# Designing an antibody Fv against a SpoIIAA-like protein

The target is a SpoIIAA-like protein from Rufibacter radiotolerans.

Target sequence: MTMQLVLPQVYFKSPNLVIRFDQERQFGTAMWKGHLSSTDLREGVLLCNHVVDTYSLTRWLGDNRQMKAFSPEDEQWIIETQLPLIIASPLRRMATLVSQDQAQVAAVEHMIERAEGLHHLALQDFHYEDAALQWLLQDF

Starting Fv, with heavy chain (HC) and light chain (LC) each numbered sequentially: VH: EVQLVESGGGLIQPGGSLRLSCAASGFTLSNQGMSWVRQAPGKGLEWVSVIQGSGKTDYADSVKGRFTISRDNSKNTLYLQMSSLRAEDTAVYYCARILPPPQLYWGQGTMVTVSS VL: DIQMTQSPFTLSASVGDRVTITCRASQSTFLLLNWYQQKPGKAPKLLIYAADELQSGVPSRFSGSESGTDFTLTISSLQPEDFATYYCQQYFGGTWTFGQGTKVEIK

In silico complex, binder last:
């Protein structure tokens, strides 16, 4: 049985991205699907950062299981732009449910490597949602 | 019930300073996104400033460097410190809470008039 | 910054008319767009959030739609209480951008 988390508030939805959150649990999710243009990908990433800051979220689940690879140029933009935003945000734990696309998995691992040594932020990838949720919901 | 009550408006000369207050009740203001929006007489709505739940702040270009948004969580109160006031700052100033999903819950407004 | 261009500035209509108000955003299809109604001397009231979601307690004659950077508020059959000024409003990253407003007047 696959455990699925559906948070009560919708922040944004499109065919390729659904962002949900729970302000009381300080928990957000992004579910990505398919291939996104460079513009849609970058704006989606910024929307994820905006919901974290707007509602002071401390836990994040990125569900990349149905997401296709994006270009090396977009990967570099995410590392250079999103990572500093995540570091400066209230986030303490960020879990990624890994894509079946190996290039996408490698991009997430590059971001985890760049975050190594940060004092207040833990990033980790997972194959299964229940393992990710168990790790995310631990007390600080 | 949630209430937002603005105060501190009034008549001020150009170049002056004024601090607006927004007393919040029915919720705890800390970690809440809050915003100031203004409306000049007979004109449309203009966003002024935000303090996000994270504490990050941002400002409209027309007020950057002159206005400062802040909050005092012990008093459950949001502030807008305004300095170097100009005639074009004349407006009703609304305090607003950012709700989930993202929308504004508005206070009653306080009038600021900048005139010689 | 995202600019919102709202049209028309003024609209004259009769009770029972179908009314359409348009906002165009200067950027991006990932906009979070709300519609507000404001009556004289009152704070704005939310009608539509997330482009097409009707706020609780708002009559079903109000609806919103989006196509690319074009957003539309529709009142299917105008009622006497609907004569007001309407604002579109974009939210992106804690920044709120309002259209100039559309005043709906009795014909």
């Amino acid at each position: 049985m696959t455990m699925q988390l559906v948070l009560p508030q919708v922040y944004f939805k499109s065919p390729n991205l659904v962002i949900r959150f729970d302000q009381e649990r300080q928990f957000g999710t992004a579910m990505w699907k398919g291939h996104l243009s460079s513009t849609d990908l970058r704006e989606g990433v910024l929307l994820c950062n905006h919901v974290v800051d707007t509602y002071s979220l401390t836990r994040w689940l990125g569900d990349n299981r149905q997401m296709k690879a994006f270009s090396p140029e977009d990967e570099q933009w995410i590392i250079e732009t999103q990572l500093p935003l995540i570091i400066a945000s209230p986030l303490r734990r960020m879990a990624t449910l890994v894509s079946q696309d190996q290039a996408q998995v490698a991009a997430v691992e590059h971001m985890i490597e760049r975050a190594e040594g940060l004092h207040h932020l833990a990033l980790q990838d997972f194959h299964y949602e229940d393992a990710a949720l168990q790790w995310l919901l631990q007390d600080f | 019930e949630v209430q937002l009550v603005e105060s501190g408006g009034g008549l001020i000369q150009p170049g002056g300073s004024l601090r607006l207050s927004c007393a919040a009740s029915g919720f705890t203001l800390s970690n809440q996104g809050m915003s100031w929006v203004r409306q000049a007489p007979g004109k449309g709505l203009e966003w002024v400033s935000v303090i996000q739940g994270s504490g990050k702040t941002d400002y409209a270009d027309s007020v950057k460097g002159r206005f400062t948004i802040s909050r005092d969580n012990s008093k459950n109160t949001l502030y807008l410190q305004m300095s170097s006031l100009r005639a074009e700052d004349t407006a009703v100033y609304y305090c607003a809470r950012i709700l989930p999903p993202p929308q504004l819950y508005w206070g009653q407004g306080t009038m600021v008039t900048v005139s010689s | 910054d995202i600019q919102m261009t709202q049209s028309p500035f003024t609209l004259s209509a009769s009770v029972g008319d179908r009314v359409t108000i348009t906002c165009r955003a200067s950027q991006s299809t990932f906009l979070l767009l709300n519609w507000y109604q404001q009556k004289p001397g009152k704070a704005p009231k939310l009608l539509i959030y997330a482009a097409d979601e009707l706020q609780s307690g708002v009559p079903s004659r109000f609806s919103g739609s989006e196509s690319g950077t074009d957003f539309t508020l529709t009142i299917s059959s105008l009622q006497p209480e609907d004569f007001a000024t309407y604002y579109c409003q974009q939210y992106f990253g804690g920044t709120w951008t309002f259209g100039q407003g559309t005043k709906v007047e009795i014909k």

Nothing here was measured: every structure and every effect on binding is a model's prediction.

## Step 1: LC glycine 93 to phenylalanine

Changing LC glycine 93 to phenylalanine, in CDR-L3, gives a large predicted loss. In the parent sequence, the glycine backbone hydrogen bonds to the target's His50. The mutant cannot be placed reliably on the target, so there are no new contacts to inspect. The loop may struggle to fit a ring in this particular sequence, but that is only a guess. The parent sequence stays as it is.

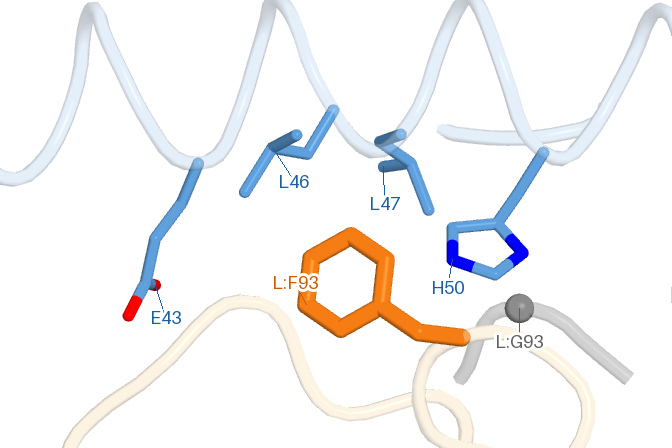
LC glycine 93 to phenylalanine beside target Glu43, Leu46, Leu47 and His50, with the old side chain in gray, the new one in orange and target residues in blue. Only one of the repeated predictions is pictured each time, with dashes for its possible hydrogen bonds; the discussion ignores those that don't recur across predictions.

## Step 2: HC proline 100 to isoleucine

The modelled interaction gets much weaker when HC proline 100 becomes isoleucine. This CDR-H3 proline rests against the target's Phe21 and Tyr55, and without it no dependable binding mode emerges. Isoleucine is hydrophobic too, so a greasy side chain seems insufficient. Proline's compact ring also restricts the backbone, which may hold the loop in shape. The mutation is dropped.

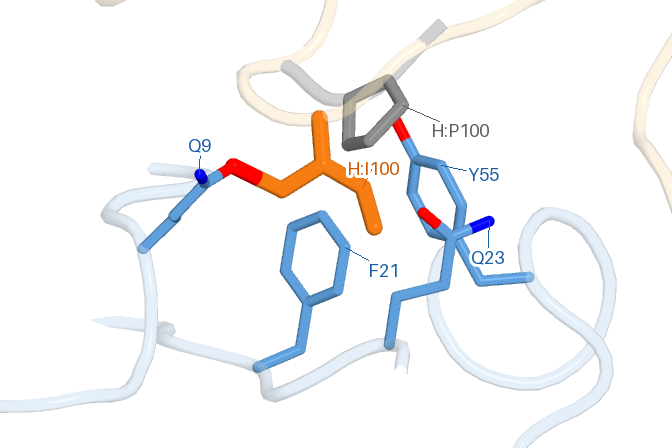
HC proline 100 to isoleucine, with target Gln9, Phe21, Gln23 and Tyr55.

## Step 3: HC proline 100 to isoleucine, LC tyrosine 91 to aspartate and LC glycine 93 to phenylalanine

Combining the previous two mutations with LC tyrosine 91 to aspartate is expected to hurt badly. LC Tyr91 only grazes the target's Tyr11 and Thr54 in the parent sequence, and the mutant's position is too uncertain to read. Since each of the other mutations is damaging alone, this says little about the aspartate. None is kept.

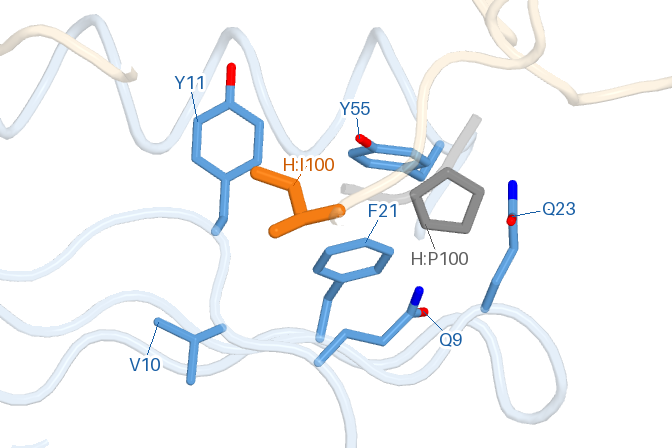
HC proline 100 to isoleucine, near target Tyr11, Phe21 and Tyr55.

## Step 4: HC proline 100 to aspartate, LC serine 28 to leucine and LC phenylalanine 92 to histidine

Together, these three mutations produce a steep predicted loss and are discarded. Originally, HC Pro100 meets the target's Phe21 and Tyr55, LC Phe92 lies against target Leu46 and Leu47, and LC Ser28 brushes target Glu43. The model finds no convincing arrangement for the mutant. Putting a charge beside aromatic rings could be costly, as could a more polar ring beside leucines, but the effects cannot be separated.

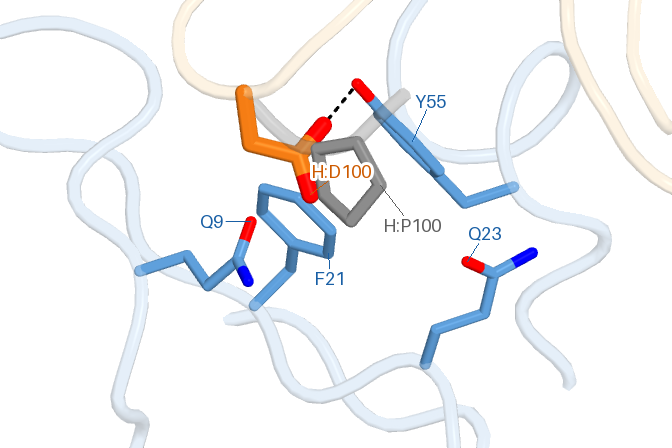
HC proline 100 to aspartate, with target Gln9, Phe21, Gln23 and Tyr55.

## Step 5: HC asparagine 31 to alanine, HC proline 100 to serine and LC phenylalanine 92 to leucine

With this trio, the modelled interaction becomes far weaker, and the parent sequence stands. The mutations alter the HC Asn31 contact with target Ser56, along with the hydrophobic contacts of HC Pro100 and LC Phe92. No trustworthy complex results. Losing the proline is a reasonable suspect, because serine would leave the loop more flexible, though the other mutations may contribute.

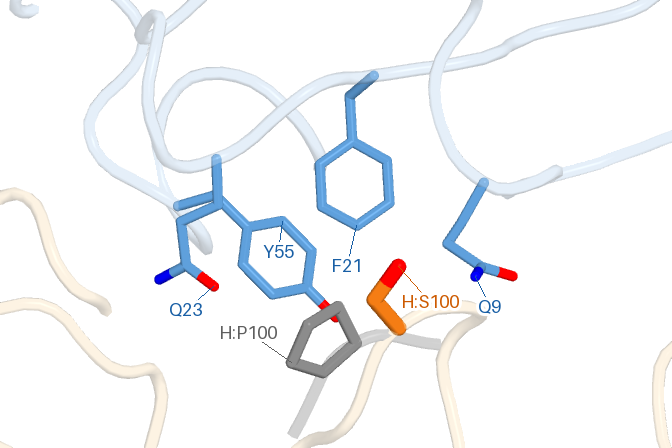
HC proline 100 to serine, with target Gln9, Phe21, Gln23 and Tyr55.

## Step 6: HC glutamine 32 to valine, glycine 53 to serine and isoleucine 98 to phenylalanine

Mutating these three HC positions at once is expected to hurt a great deal, so the set is left behind. HC Gln32 sits at the fringe of target Gln23, and HC Ile98 just reaches target Thr54 and Tyr55. HC Gly53 is more closely engaged, forming backbone-to-backbone hydrogen bonds with target Asp53 and Thr54. Such a close approach may leave no room for a side chain, but the mutant's placement is too uncertain to check.

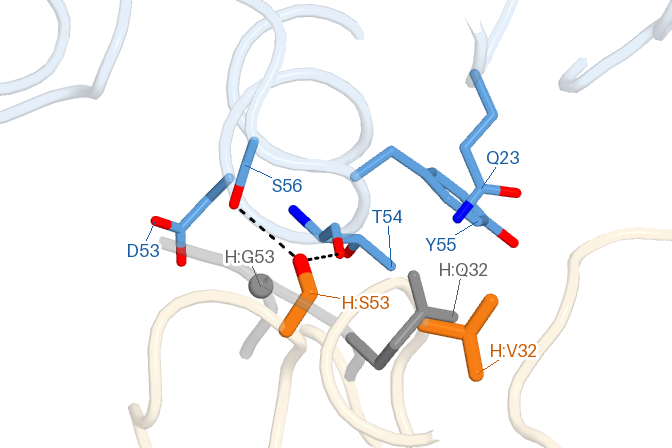
HC glycine 53 to serine and glutamine 32 to valine, with target Gln23, Asp53, Thr54, Tyr55 and Ser56.

## Step 7: HC glutamine 52 to leucine

Replacing HC glutamine 52 with leucine, in CDR-H2, yields a predicted gain. Both side chains lie against the target's Asp53 and Thr54, and HC Ile98 now also settles against target Tyr55.

The glutamine showed no hydrogen bond to the target here. Leucine plausibly covers the same surface, including the threonine's methyl group, without the cost of pulling a polar amide out of water. HC Leu52 joins the parent sequence.

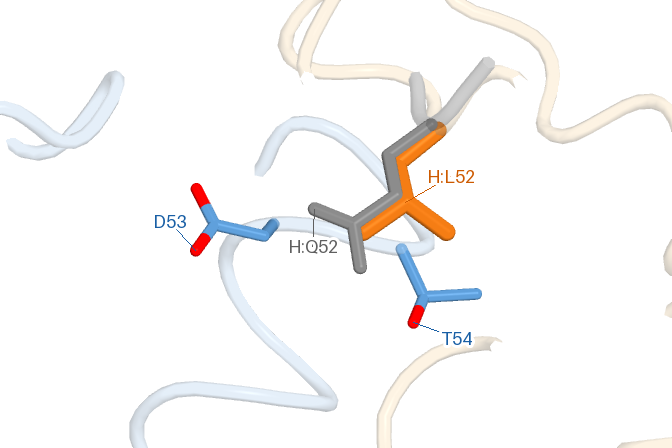
HC glutamine 52 to leucine, with target Asp53 and Thr54.

## Step 8: HC leucine 52 to lysine

Taking HC leucine 52 on to lysine makes the modelled interaction much weaker. The leucine's fit against target Asp53 and Thr54 gives way to an unresolved binding mode. A lysine beside an aspartate sounds attractive, but HC Lys56 already pairs with that aspartate in the starting design. Position 52 seems to prefer an uncharged side chain, ideally a nonpolar one. Leucine stays.

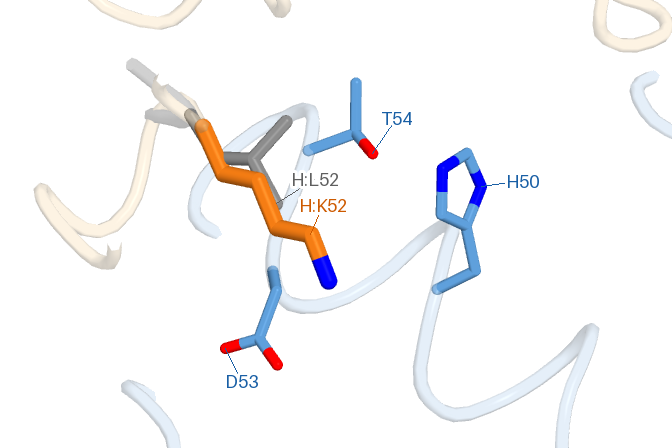
HC leucine 52 to lysine, with target His50, Asp53 and Thr54.

## Step 9: HC proline 100 to isoleucine

On the parent sequence carrying HC Leu52, HC proline 100 to isoleucine brings a large predicted loss. The proline here nestles among target Gln9, Phe21, Gln23 and Tyr55, while the isoleucine version has no reliable placement. Seeing this in two backgrounds strengthens the case that proline's shape or rigidity matters, and it is retained.

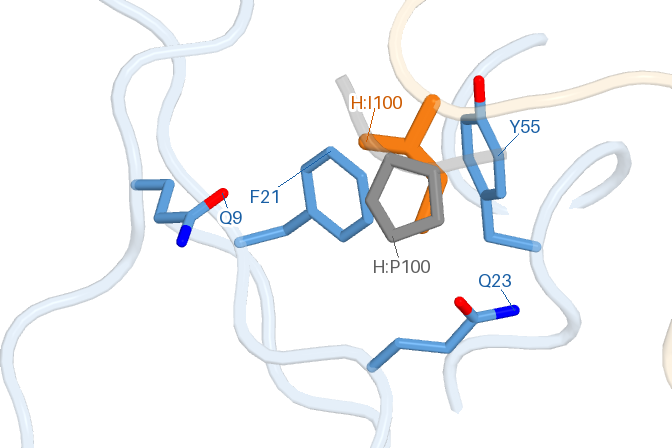
HC proline 100 to isoleucine, with target Gln9, Phe21, Gln23 and Tyr55.

## Step 10: LC phenylalanine 92 to isoleucine

Predicted binding is essentially unchanged by LC phenylalanine 92 to isoleucine. In the current parent sequence, the ring touches target Glu43, Leu47 and His50. Isoleucine makes no consistent contact, but neighboring LC Tyr91 gains a hydrogen bond to target Thr54, which may compensate. The ring therefore looks dispensable, though with no advantage to the swap, phenylalanine remains.

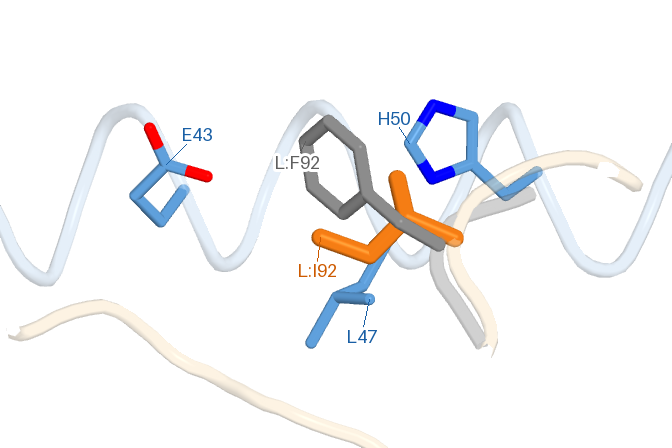
LC phenylalanine 92 to isoleucine, with target Glu43, Leu47 and His50.

## Step 11: HC proline 102 to aspartate, LC glutamate 53 to asparagine and LC glycine 93 to phenylalanine

The modelled interaction gets stronger with these three mutations, and all enter the parent sequence.

HC Pro102 simply leaned on target Tyr11. Aspartate keeps that contact and hydrogen bonds to target Tyr11, His50 and Tyr55. A carboxylate suits this spot because tyrosine and histidine side chains can donate hydrogen bonds. LC Phe93 lies against Glu43 and Leu46 on the target helix, whereas the glycine only skimmed His50. LC Asn53, in CDR-L2, gives up the glutamate's salt bridge to target Lys13 and has no lasting contact.

Nearby, LC Tyr91 trades its contact with target Tyr11 for a hydrogen bond to His50, and LC Phe30 loses touch with target Glu43. HC Pro101 picks up target Tyr11, and HC Lys56 picks up target Ala88.

No single mutation can take the credit. Still, the phenylalanine that was so costly in step 1 is accommodated here, so its effect apparently depends on the surrounding sequence.

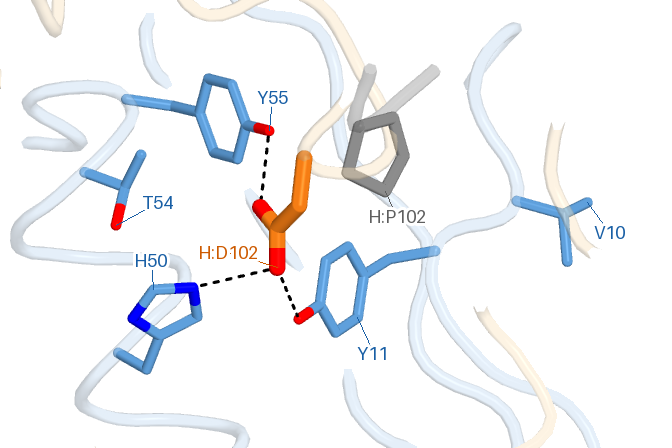
HC proline 102 to aspartate, with target Tyr11, His50, Thr54 and Tyr55.

## Step 12: HC serine 54 to asparagine

A large predicted loss follows from HC serine 54 to asparagine. Like serine, asparagine hydrogen bonds to target Asp53, keeps the backbone pairing with it and touches target Pro90. The only contact lost is between HC Lys56 and target Ala88, which hardly explains so big a drop. Serine is kept.

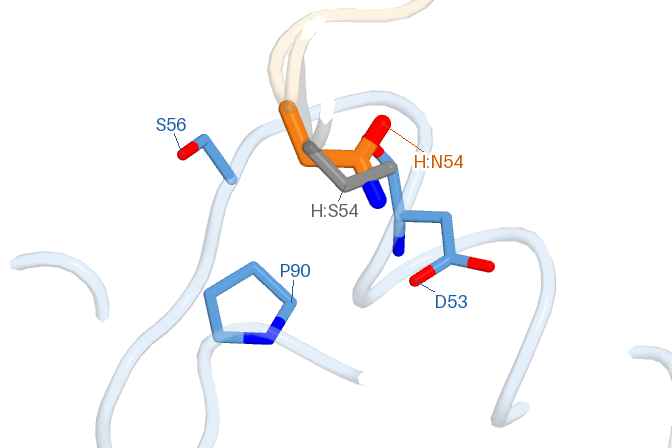
HC serine 54 to asparagine, with target Asp53, Ser56 and Pro90.

## Step 13: HC glycine 53 to phenylalanine, isoleucine 98 to valine and aspartate 102 to methionine

This set of HC mutations is expected to hurt severely and is not carried forward. The model can no longer seat the Fv with any certainty. Phenylalanine adds bulk where HC Gly53 meets the backbone of target Asp53 and Thr54, and valine shortens the side chain touching target Tyr55. Methionine cannot reproduce the carboxylate's hydrogen bonds to target Tyr11, His50 and Tyr55. Any of these could contribute.

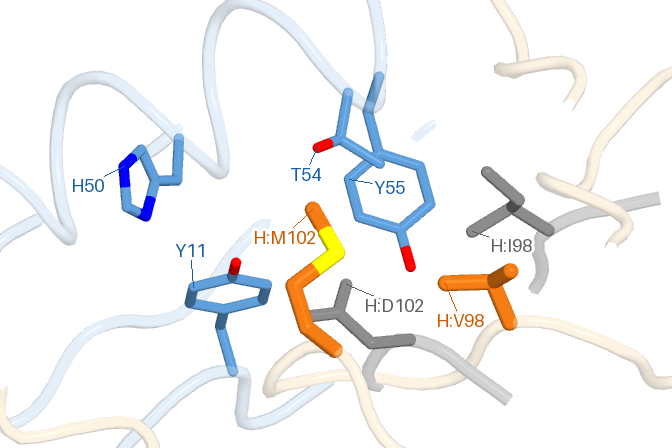
HC aspartate 102 to methionine and isoleucine 98 to valine, with target Tyr11, His50, Thr54 and Tyr55.

## Step 14: HC proline 101 to serine, LC threonine 29 to lysine and LC leucine 31 to serine

Making these three mutations together is expected to help, and all are kept. HC Pro101 only rested against target Tyr11, whereas serine hydrogen bonds to that residue's backbone through both its own backbone and its side chain. Proline has neither a backbone NH nor a hydroxyl, so serine is better equipped to pair with a target strand.

The CDR-L1 mutations are peripheral. LC Thr29 grazed target Glu43, and the lysine just reaches target Phe12 and Asp40. LC Leu31 brushed target Lys13, and its replacement has no regular partner.

Elsewhere, HC Gln32 gains a hydrogen bond to target Gln23, HC Gly33 pairs with the backbone of target Thr54, and HC Pro100 exchanges target Gln9 for Tyr11. HC Ile98 loses target Tyr55 and HC Lys56 loses target Ala88. The added hydrogen bonds are a plausible source of the gain, though no mutation is tested alone.

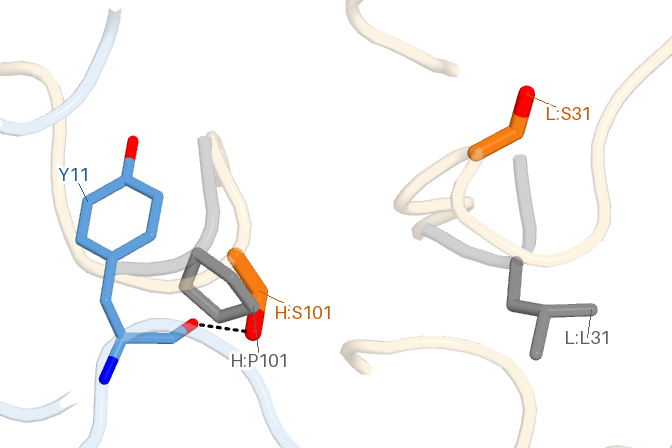
HC proline 101 to serine and LC leucine 31 to serine, with target Tyr11 and the old binder overlaid on the new pose.

## The final design

The best design combines the mutations from steps 7, 11 and 14. Its modelled interaction is far stronger than that of the starting Fv, and the interface is predicted with confidence.

Final sequence: VH: EVQLVESGGGLIQPGGSLRLSCAASGFTLSNQGMSWVRQAPGKGLEWVSVILGSGKTDYADSVKGRFTISRDNSKNTLYLQMSSLRAEDTAVYYCARILPSDQLYWGQGTMVTVSS VL: DIQMTQSPFTLSASVGDRVTITCRASQSKFSLLNWYQQKPGKAPKLLIYAADNLQSGVPSRFSGSESGTDFTLTISSLQPEDFATYYCQQYFFGTWTFGQGTKVEIK

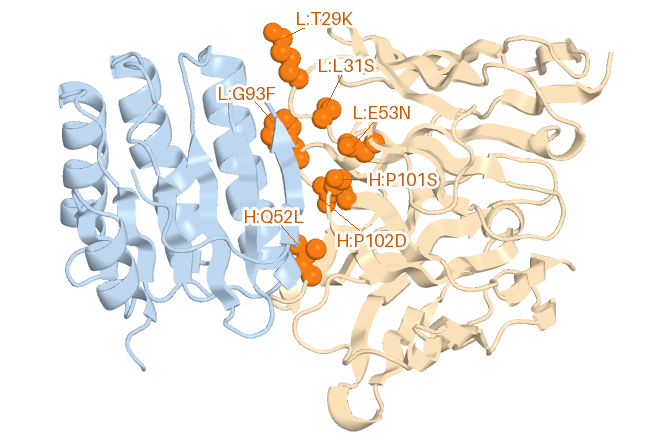
The whole final complex, with the target in pale blue, the binder in pale orange and side chains that differ from the start as orange spheres.

## What this target wants from a binder

Around target Asp53 and Thr54, the predictions favor close backbone pairing with HC Gly33, Gly53 and Ser54, supported by nonpolar HC Leu52 and a salt bridge from HC Lys56. They disfavor lysine at HC 52 and asparagine at HC 54. Glycine is the cautious choice at HC 53, although it was only replaced alongside other mutations.

In CDR-H3, they favor keeping Pro100 against target Tyr11 and Phe21, since every design without it fares much worse. The next two positions appear to suit small hydrogen-bonding residues: HC Ser101 for the backbone of target Tyr11, and HC Asp102 for target Tyr11 and His50. Both arrived in groups, so their individual value is inferred.

On the LC side, the best model places aromatic and hydrophobic side chains over the target's strands and helix. LC Phe30 and Leu32 cover target Phe12, LC Tyr91 and Trp96 meet target His50, and LC Phe92 and Phe93 lie along target Glu43, with the latter also reaching Leu46. LC 92 tolerates isoleucine, while phenylalanine at LC 93 is best kept with the mutations that accompany it, because it is predicted to hurt when added alone to the starting Fv.